Side-chain swaps in a minibinder against a peptidylprolyl isomerase

The starting design is a helical minibinder of 75 residues that meets its target, a peptidylprolyl isomerase, through its first helix, the loop that follows, and its third helix. Every structure and binding outcome described here is a computational prediction, not a measurement.

Target sequence: MIEGTGASPTVSDTVEVHYHGTLTDGTVFDSSVDRGATIKFGLGQVIKGWQEGLAMMKEGGKATLVIPSELAYGDNGSGGAVPPGATLKFEVELFKVNP

Starting design: PSEEEMARRLKGAMVIHGVNMSDELAREGARYIRPRDIDELQERFLAEPKEPGESEDERFERWFRRFIRRKRREQ

Here is the predicted structure of the unmutated complex.
């Protein structure tokens, strides 16, 4: 856990991150870290749990987001990737706000 | 990776964006998309404009079918 020193993003901002996403049992469903390239996206283009979690971070920070199903895929899940009712866990590094 | 594994990776890559990708679409994509294409896929999809009344799943499917056609032509 590293607290950043820069700005915190809002839902209207673009961010550049690395992320490593797992289910609670440790199953990795995706990882930009494993692919070796950061990703940029508008904060409005992600699940609610990411919007809330990144808004609490500052540029330069690193955090673990533990996202309850209500802020992700709920009781329905995402067939094959996210089981019903699953909590999602992400290690997120926030490099830039509005790169 | 196998087609089945590639289909799972495609579905996983869309998790942060709230897209629920069907098994059929994921398997179709897995025939033409390699793991190194995933960063391009995410970037280009996020840039695709939404059509009136279109859900995020519909936007992704419409865009993704075009993306697959392009990848097939590049082979």
């Amino acid at each position: 856990m590293i607290e950043g020193t820069g700005a915190s993003p809002t839902v209207s901002d673009t961010v550049e991150v690395h992320y490593h996403g797992t289910l609670t049992d440790g199953t990795v469903f995706d990882s930009s870290v494993d692919r070796g390239a950061t990703i940029k996206f508008g904060l409005g283009q992600v699940i609610k749990g990411w919007q809330e979690g990144l808004a609490m971070m500052k540029e330069g920070g690193k955090a673990t987001l533990v996202i309850p199903s209500e802020l992700a895929y709920g009781d329905n899940g995402s067939g094959g990737a996210v089981p019903p009712g699953a909590t999602l866990k992400f290690e997120v590094e926030l490099f830039k706000v509005n790169p | 990776p196998s087609e089945e594994e590639m289909a799972r990776r495609l579905k996983g890559a869309m998790v942060i964006h709230g897209v629920n990708m069907s098994d059929e679409l994921a398997r179709e994509g897995a025939r033409y998309i390699r793991p190194r294409d995933i960063d391009e896929l995410q970037e280009r999809f996020l840039a695709e404009p939404k059509e009136p009344g279109e859900s995020e799943d519909e936007r992704f499917e419409r865009w993704f079918r075009r993306f697959i056609r392009r990848k097939r032509r590049e082979q």

In the binder's first helix, Val15 rests against target Phe29 and Val82, while Ile16 sits among target Tyr19, Trp50 and Phe90 and forms a backbone hydrogen bond with target Ile47. The backbones of binder Val15, Gly18 and Val19 hydrogen-bond to target Tyr73. In the third helix, Ile38, Asp39 and Gln42 gather around target Arg35, and Leu46 lies against target Phe41 and Gln45. Every swap below is in the binder and is compared with the working design, the best one up to that point.

The first variant, Lys11Met, is predicted to bind more strongly than the starting design. In the first helix, lysine hydrogen-bonds to the backbone of target Gly79, whereas methionine lies against target Gly80. A flexible nonpolar chain may suit this glycine-rich loop better than a charge does. The variant becomes the working design.

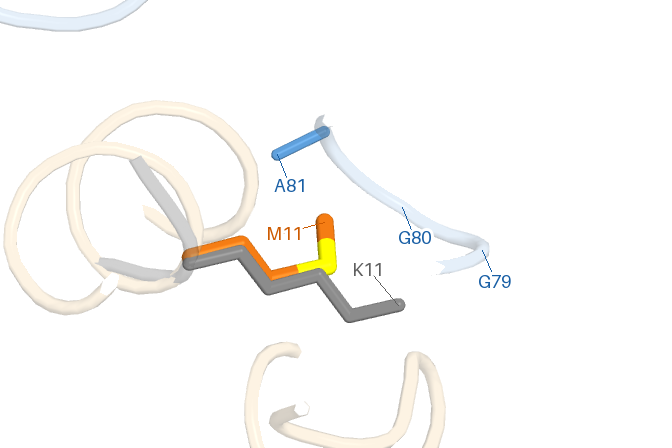
Lys11Met near target Gly79, Gly80 and Ala81, with the old side chain in gray, the new one in orange and target residues in blue. Throughout, dashed lines are the polar contacts of just the one model drawn; the description keeps to bonds found in a majority of the models.

Against the target, the Gly12Asn form performs far worse in the prediction. Gly12, in the first helix, only grazes target Phe29, Asp30 and Ala81. Asparagine touches Phe29 and hydrogen-bonds to its backbone, but the added bulk probably hinders the helix's close approach. Gly12 stays.

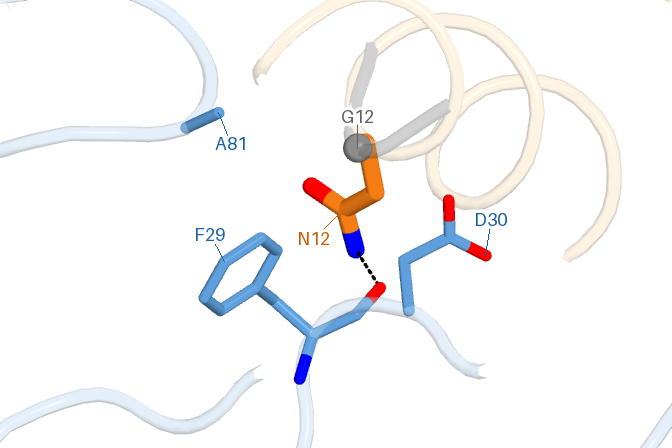
Gly12Asn near target Phe29, Asp30 and Ala81.

According to the model, His17Gln likely has little effect on binding. At the end of the first helix, glutamine keeps histidine's contact with target Phe41 but loses its hydrogen bond to the backbone of target Gln45, suggesting that this bond contributes little. The swap is not adopted.

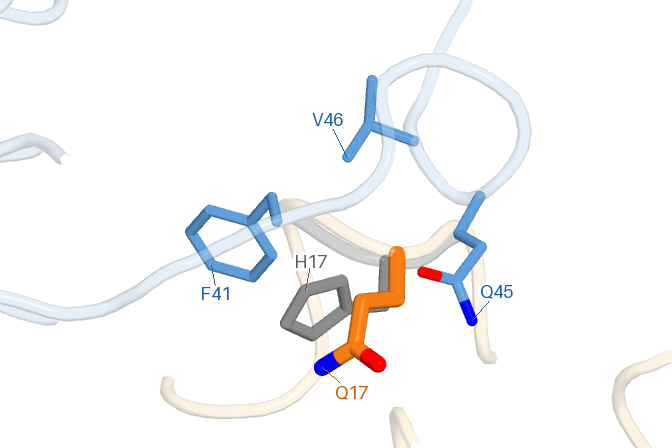
His17Gln near target Phe41, Gln45 and Val46.

The Val15Met variant is predicted to bind far more weakly than the working design. Valine fits against target Phe29, Tyr73 and Val82, but with methionine the model cannot place the binder reliably. The longer chain may overfill a site suited to a compact one, and Val15 remains.

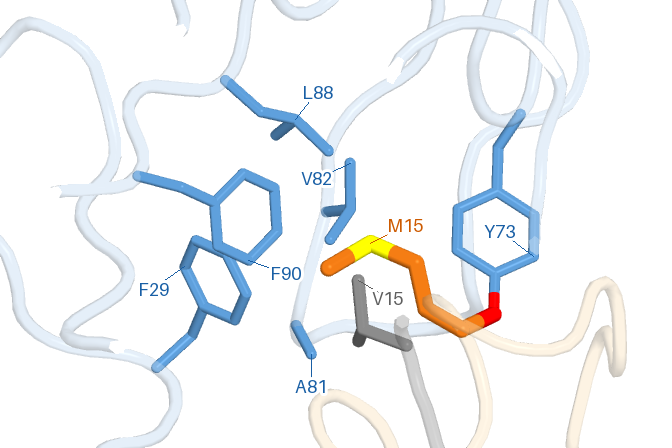
Val15Met near target Phe29, Tyr73, Ala81, Val82, Leu88 and Phe90.

The Leu41Met form performs better than the working design in the model. Neither side chain at this third-helix position makes lasting contact with the target, so the contacts do not explain the gain. Met41 joins Met11 in the working design.

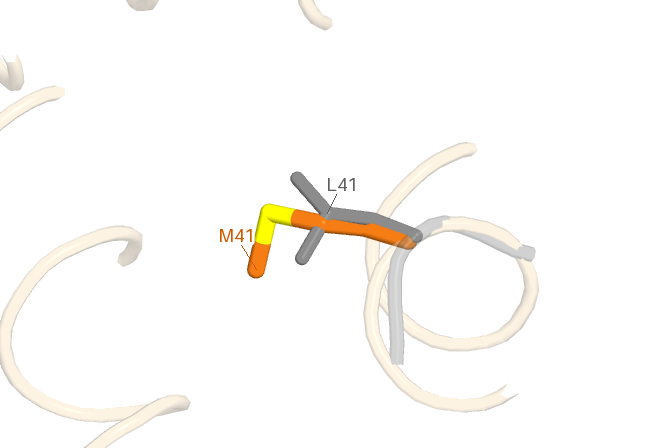
Leu41Met, with no target residue close enough to be drawn.

The model indicates that Val15Trp likely diminishes binding greatly. In place of valine's fit against target Phe29 and Val82, there is again no dependable bound arrangement. Together with the methionine result, this suggests that the site lacks room for a larger side chain. The swap is dropped.

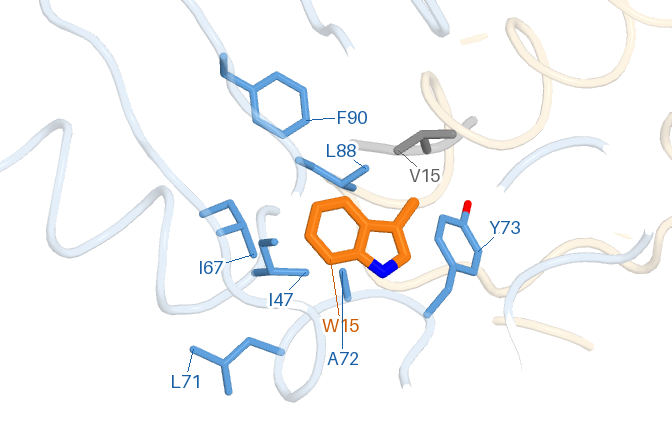
Val15Trp near target Ile47, Tyr73, Leu88 and Phe90, among others.

The Leu46Arg variant is expected to bind about as strongly as the working design. Arginine keeps leucine's contact with target Phe41 and trades target Gln45 for Lys40, hydrogen-bonding to the latter's backbone. Elsewhere, binder Ile16 gains contact with target Val46, while binder His17 and Asn20 lose hydrogen bonds to the target backbone. These changes appear to cancel, and Leu46 is retained.

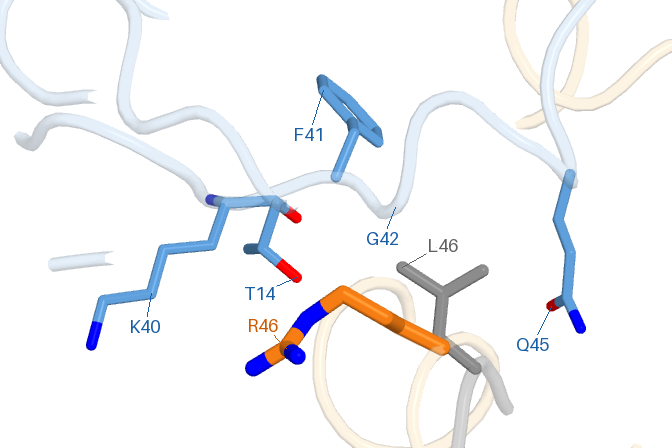
Leu46Arg near target Thr14, Lys40, Phe41, Gly42 and Gln45.

In the prediction, the Ile16Val form performs on a par with the working design. Valine loses target Tyr19 and gains target Val46, while preserving the contacts with target Trp50 and Phe90 and the backbone bond to target Ile47. This aromatic pocket seems to accept either branched, nonpolar residue. Ile16 stays.

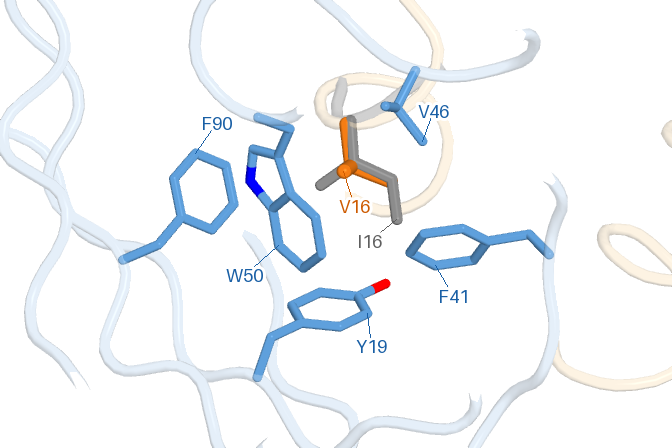
Ile16Val near target Tyr19, Phe41, Val46, Trp50 and Phe90.

By the model's account, Leu46Ile likely leaves binding about unchanged. Isoleucine lies against target Ile39 and Phe41 and keeps the backbone bond to target Gln45, although binder His17 loses contact with that phenylalanine. As with arginine, a side chain that still covers target Phe41 seems sufficient. The working design keeps leucine.

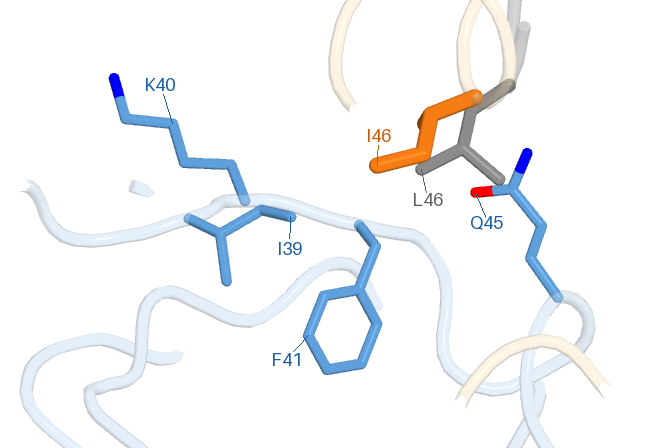
Leu46Ile near target Ile39, Lys40, Phe41 and Gln45.

The Gly18Trp variant is predicted to bind far more weakly. Gly18 opens the loop after the first helix, where its backbone hydrogen-bonds to target Tyr73; with tryptophan, the binder's placement becomes uncertain. The large ring may crowd the target, or the turn may need backbone angles that favor glycine. The swap is discarded.

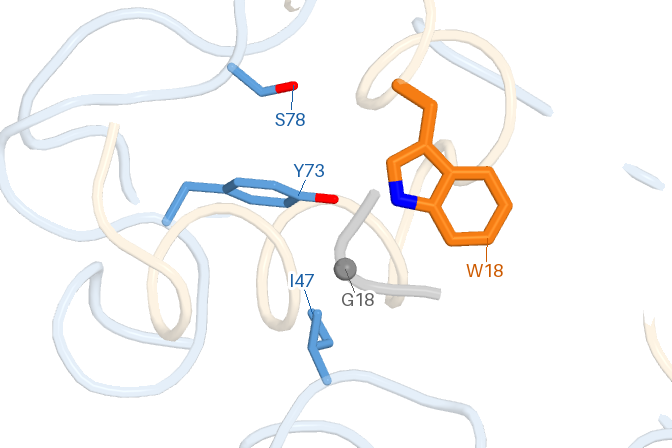
Gly18Trp, laid onto the earlier design's pose, near target Ile47, Tyr73 and Ser78.

The Gly12Trp form performs far worse than the working design in the model. Tryptophan reaches target Leu23, Phe29, Ala81, Val82 and Leu88, far more surface than glycine does, but binder Val15 loses contact with target Phe29. As with asparagine, added bulk probably disturbs the seating of the helix. Gly12 is kept.

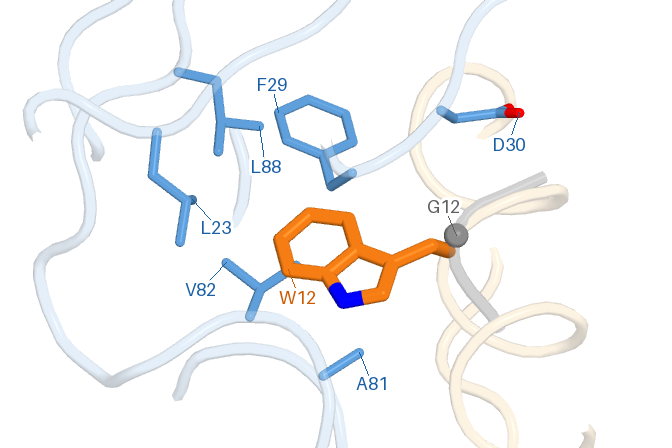
Gly12Trp near target Leu23, Phe29, Asp30, Ala81, Val82 and Leu88.

The prediction is that His17Phe likely enhances binding greatly. Phenylalanine gives up histidine's contact with target Phe41 and its hydrogen bond to target Gln45, and settles against target Val46. Binder Leu46 also gains contact with target Ile39. A nonpolar ring plausibly suits this hydrophobic patch better than polar histidine or glutamine. Phe17 enters the working design.

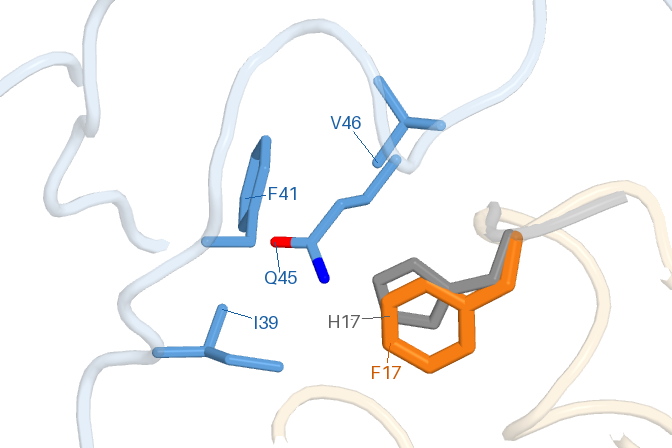
His17Phe near target Ile39, Phe41, Gln45 and Val46.

The Phe17Leu variant is computed to bind more weakly than this new working design. Leucine only brushes target Gln45, Val46 and Tyr73, and binder Leu46 loses target Ile39. Hydrophobicity alone thus seems insufficient, and the ring's size and flat shape probably matter. Phe17 remains.

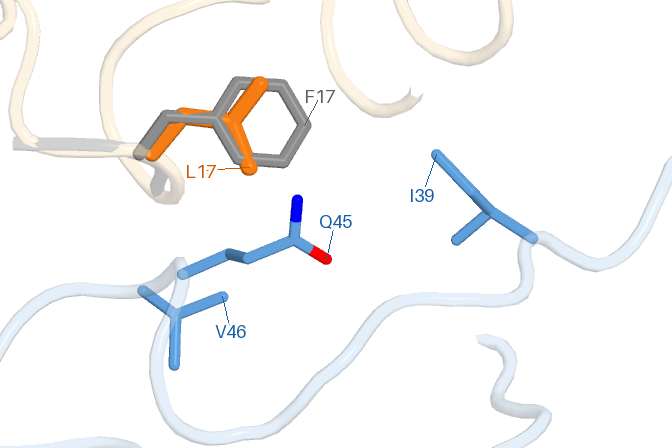
Phe17Leu near target Ile39, Gln45 and Val46.

The modelled Asn20Gln form performs about as well as the working design. In the binder's loop, asparagine hydrogen-bonds to target Ser78; the longer glutamine leans on that serine and bonds to the backbone of target Gly77. Either amide apparently finds a partner here. Binder Met11 and Val15 add contacts with target Gly79 and Tyr73, respectively, but the swap is not adopted.

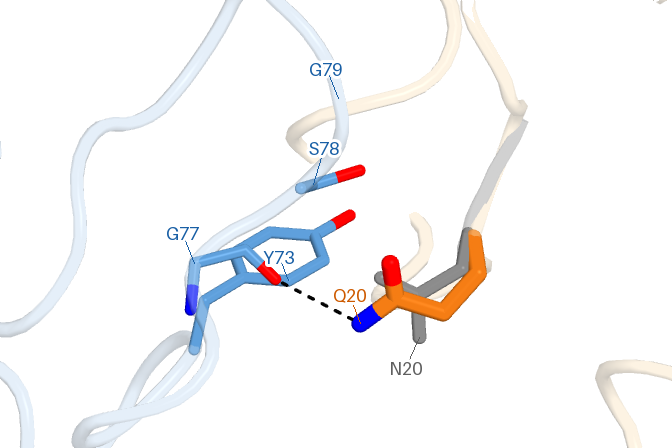
Asn20Gln near target Tyr73, Gly77, Ser78 and Gly79.

From what the model says, Ile38Gln likely diminishes binding. Both side chains at this third-helix position lie against target Arg35, so the contacts alone do not account for the loss. Isoleucine may be the better match for the hydrocarbon part of arginine's side chain, and it is retained.

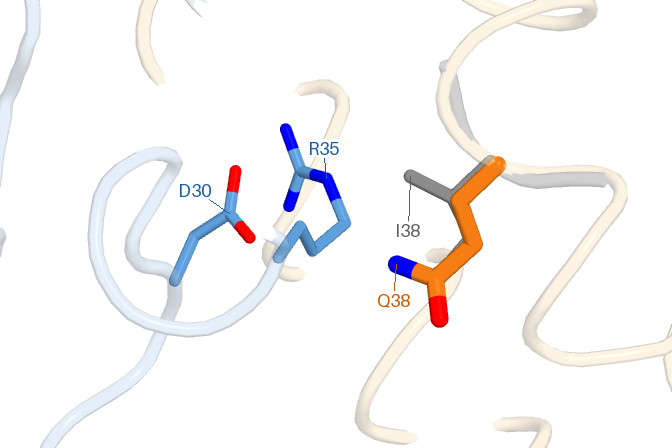
Ile38Gln near target Asp30 and Arg35.

The Met21Phe variant is predicted to bind about as strongly as the working design. This loop methionine only skims target Ser78 and Gly79, and phenylalanine makes no consistent contact. Nearby contacts shift, but the position itself appears peripheral. Met21 stays.

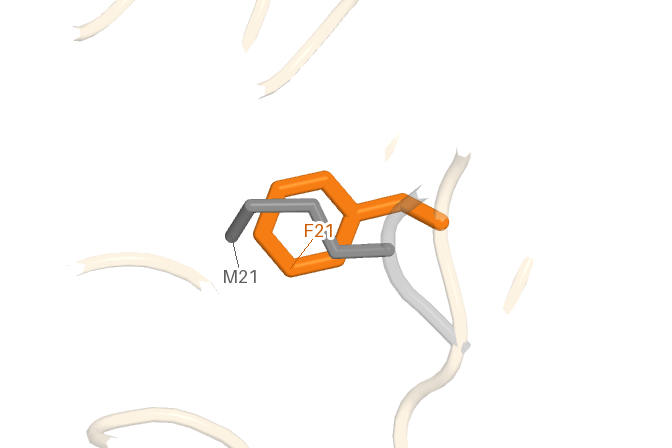
Met21Phe, with no target residue close enough to be drawn.

In the model, the Asp39Val form performs on a par with the working design. Aspartate forms a salt bridge with target Arg35, whereas valine makes only glancing contact with it and with target Ala37, Thr38 and Ile39. The bridge may be worth little because water competes for both charges. The swap is not carried forward.

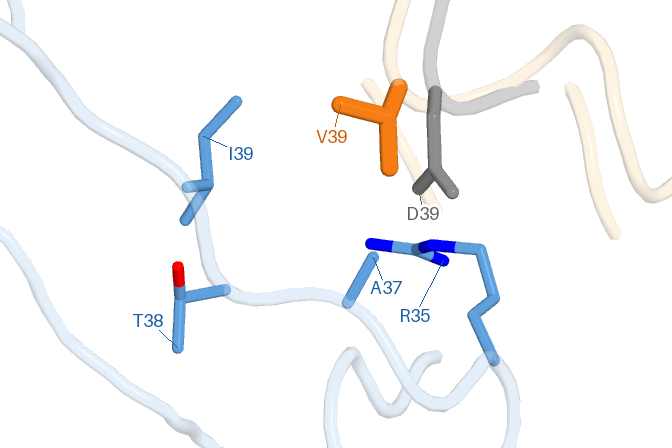
Asp39Val near target Arg35, Ala37, Thr38 and Ile39.

The model suggests that Ile38Asp likely diminishes binding greatly. Aspartate still touches target Arg35, but forms no salt bridge despite its opposite charge. As with glutamine, the loss of nonpolar surface is a plausible cause, perhaps compounded by aspartate's low helix propensity. Ile38 remains.

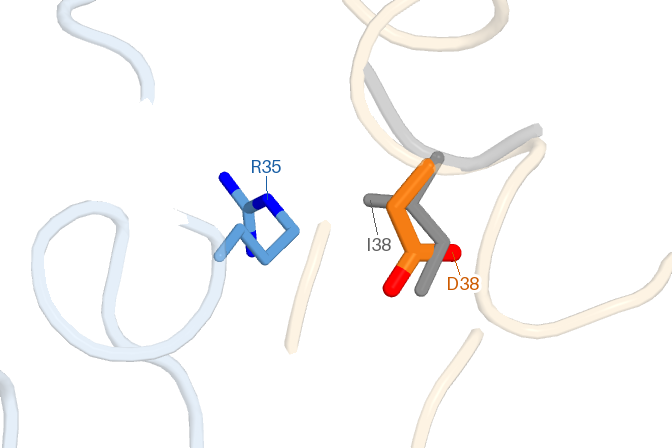
Ile38Asp near target Arg35.

The best design overall combines Lys11Met, Leu41Met and His17Phe. It is predicted to bind far better than the starting design, with a confidently modelled interface.

Final design: PSEEEMARRLMGAMVIFGVNMSDELAREGARYIRPRDIDEMQERFLAEPKEPGESEDERFERWFRRFIRRKRREQ

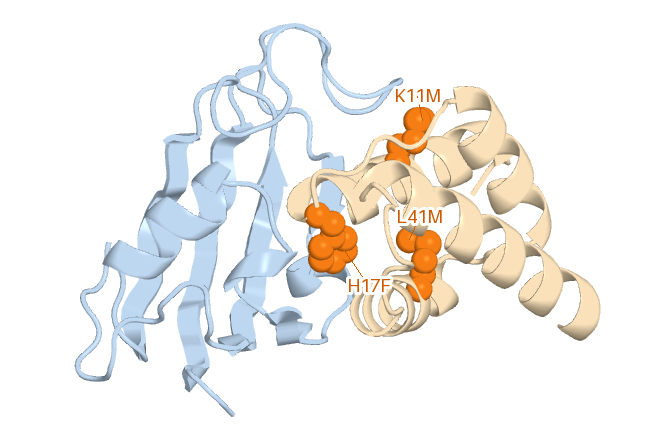
The final complex, with the target in pale blue, the binder in pale orange and side chains that differ from the start as orange spheres.

For this target, the predictions favor a closely seated first helix with nonpolar side chains of the right size. These are compact Val15 against target Phe29 and Val82, isoleucine or valine at binder position 16 against target Trp50 and Phe90, Phe17 against target Val46, and Met11 beside target Gly80. They also favor glycine at binder positions 12 and 18, within an arrangement that holds backbone hydrogen bonds to target Tyr73 and Ile47.

In the binder's third helix, the predictions favor nonpolar Ile38 against target Arg35 and, for reasons the contacts leave open, Met41. Binder Gln42 hydrogen-bonds to target Tyr19 and Arg35, but its importance is untested. Binder positions 20, 21, 39 and 46 tolerate the swaps tried. The changes to avoid are added bulk at binder positions 12, 15 and 18, even where it creates new contacts, loss of the phenyl ring at 17, and polar or acidic residues at 38.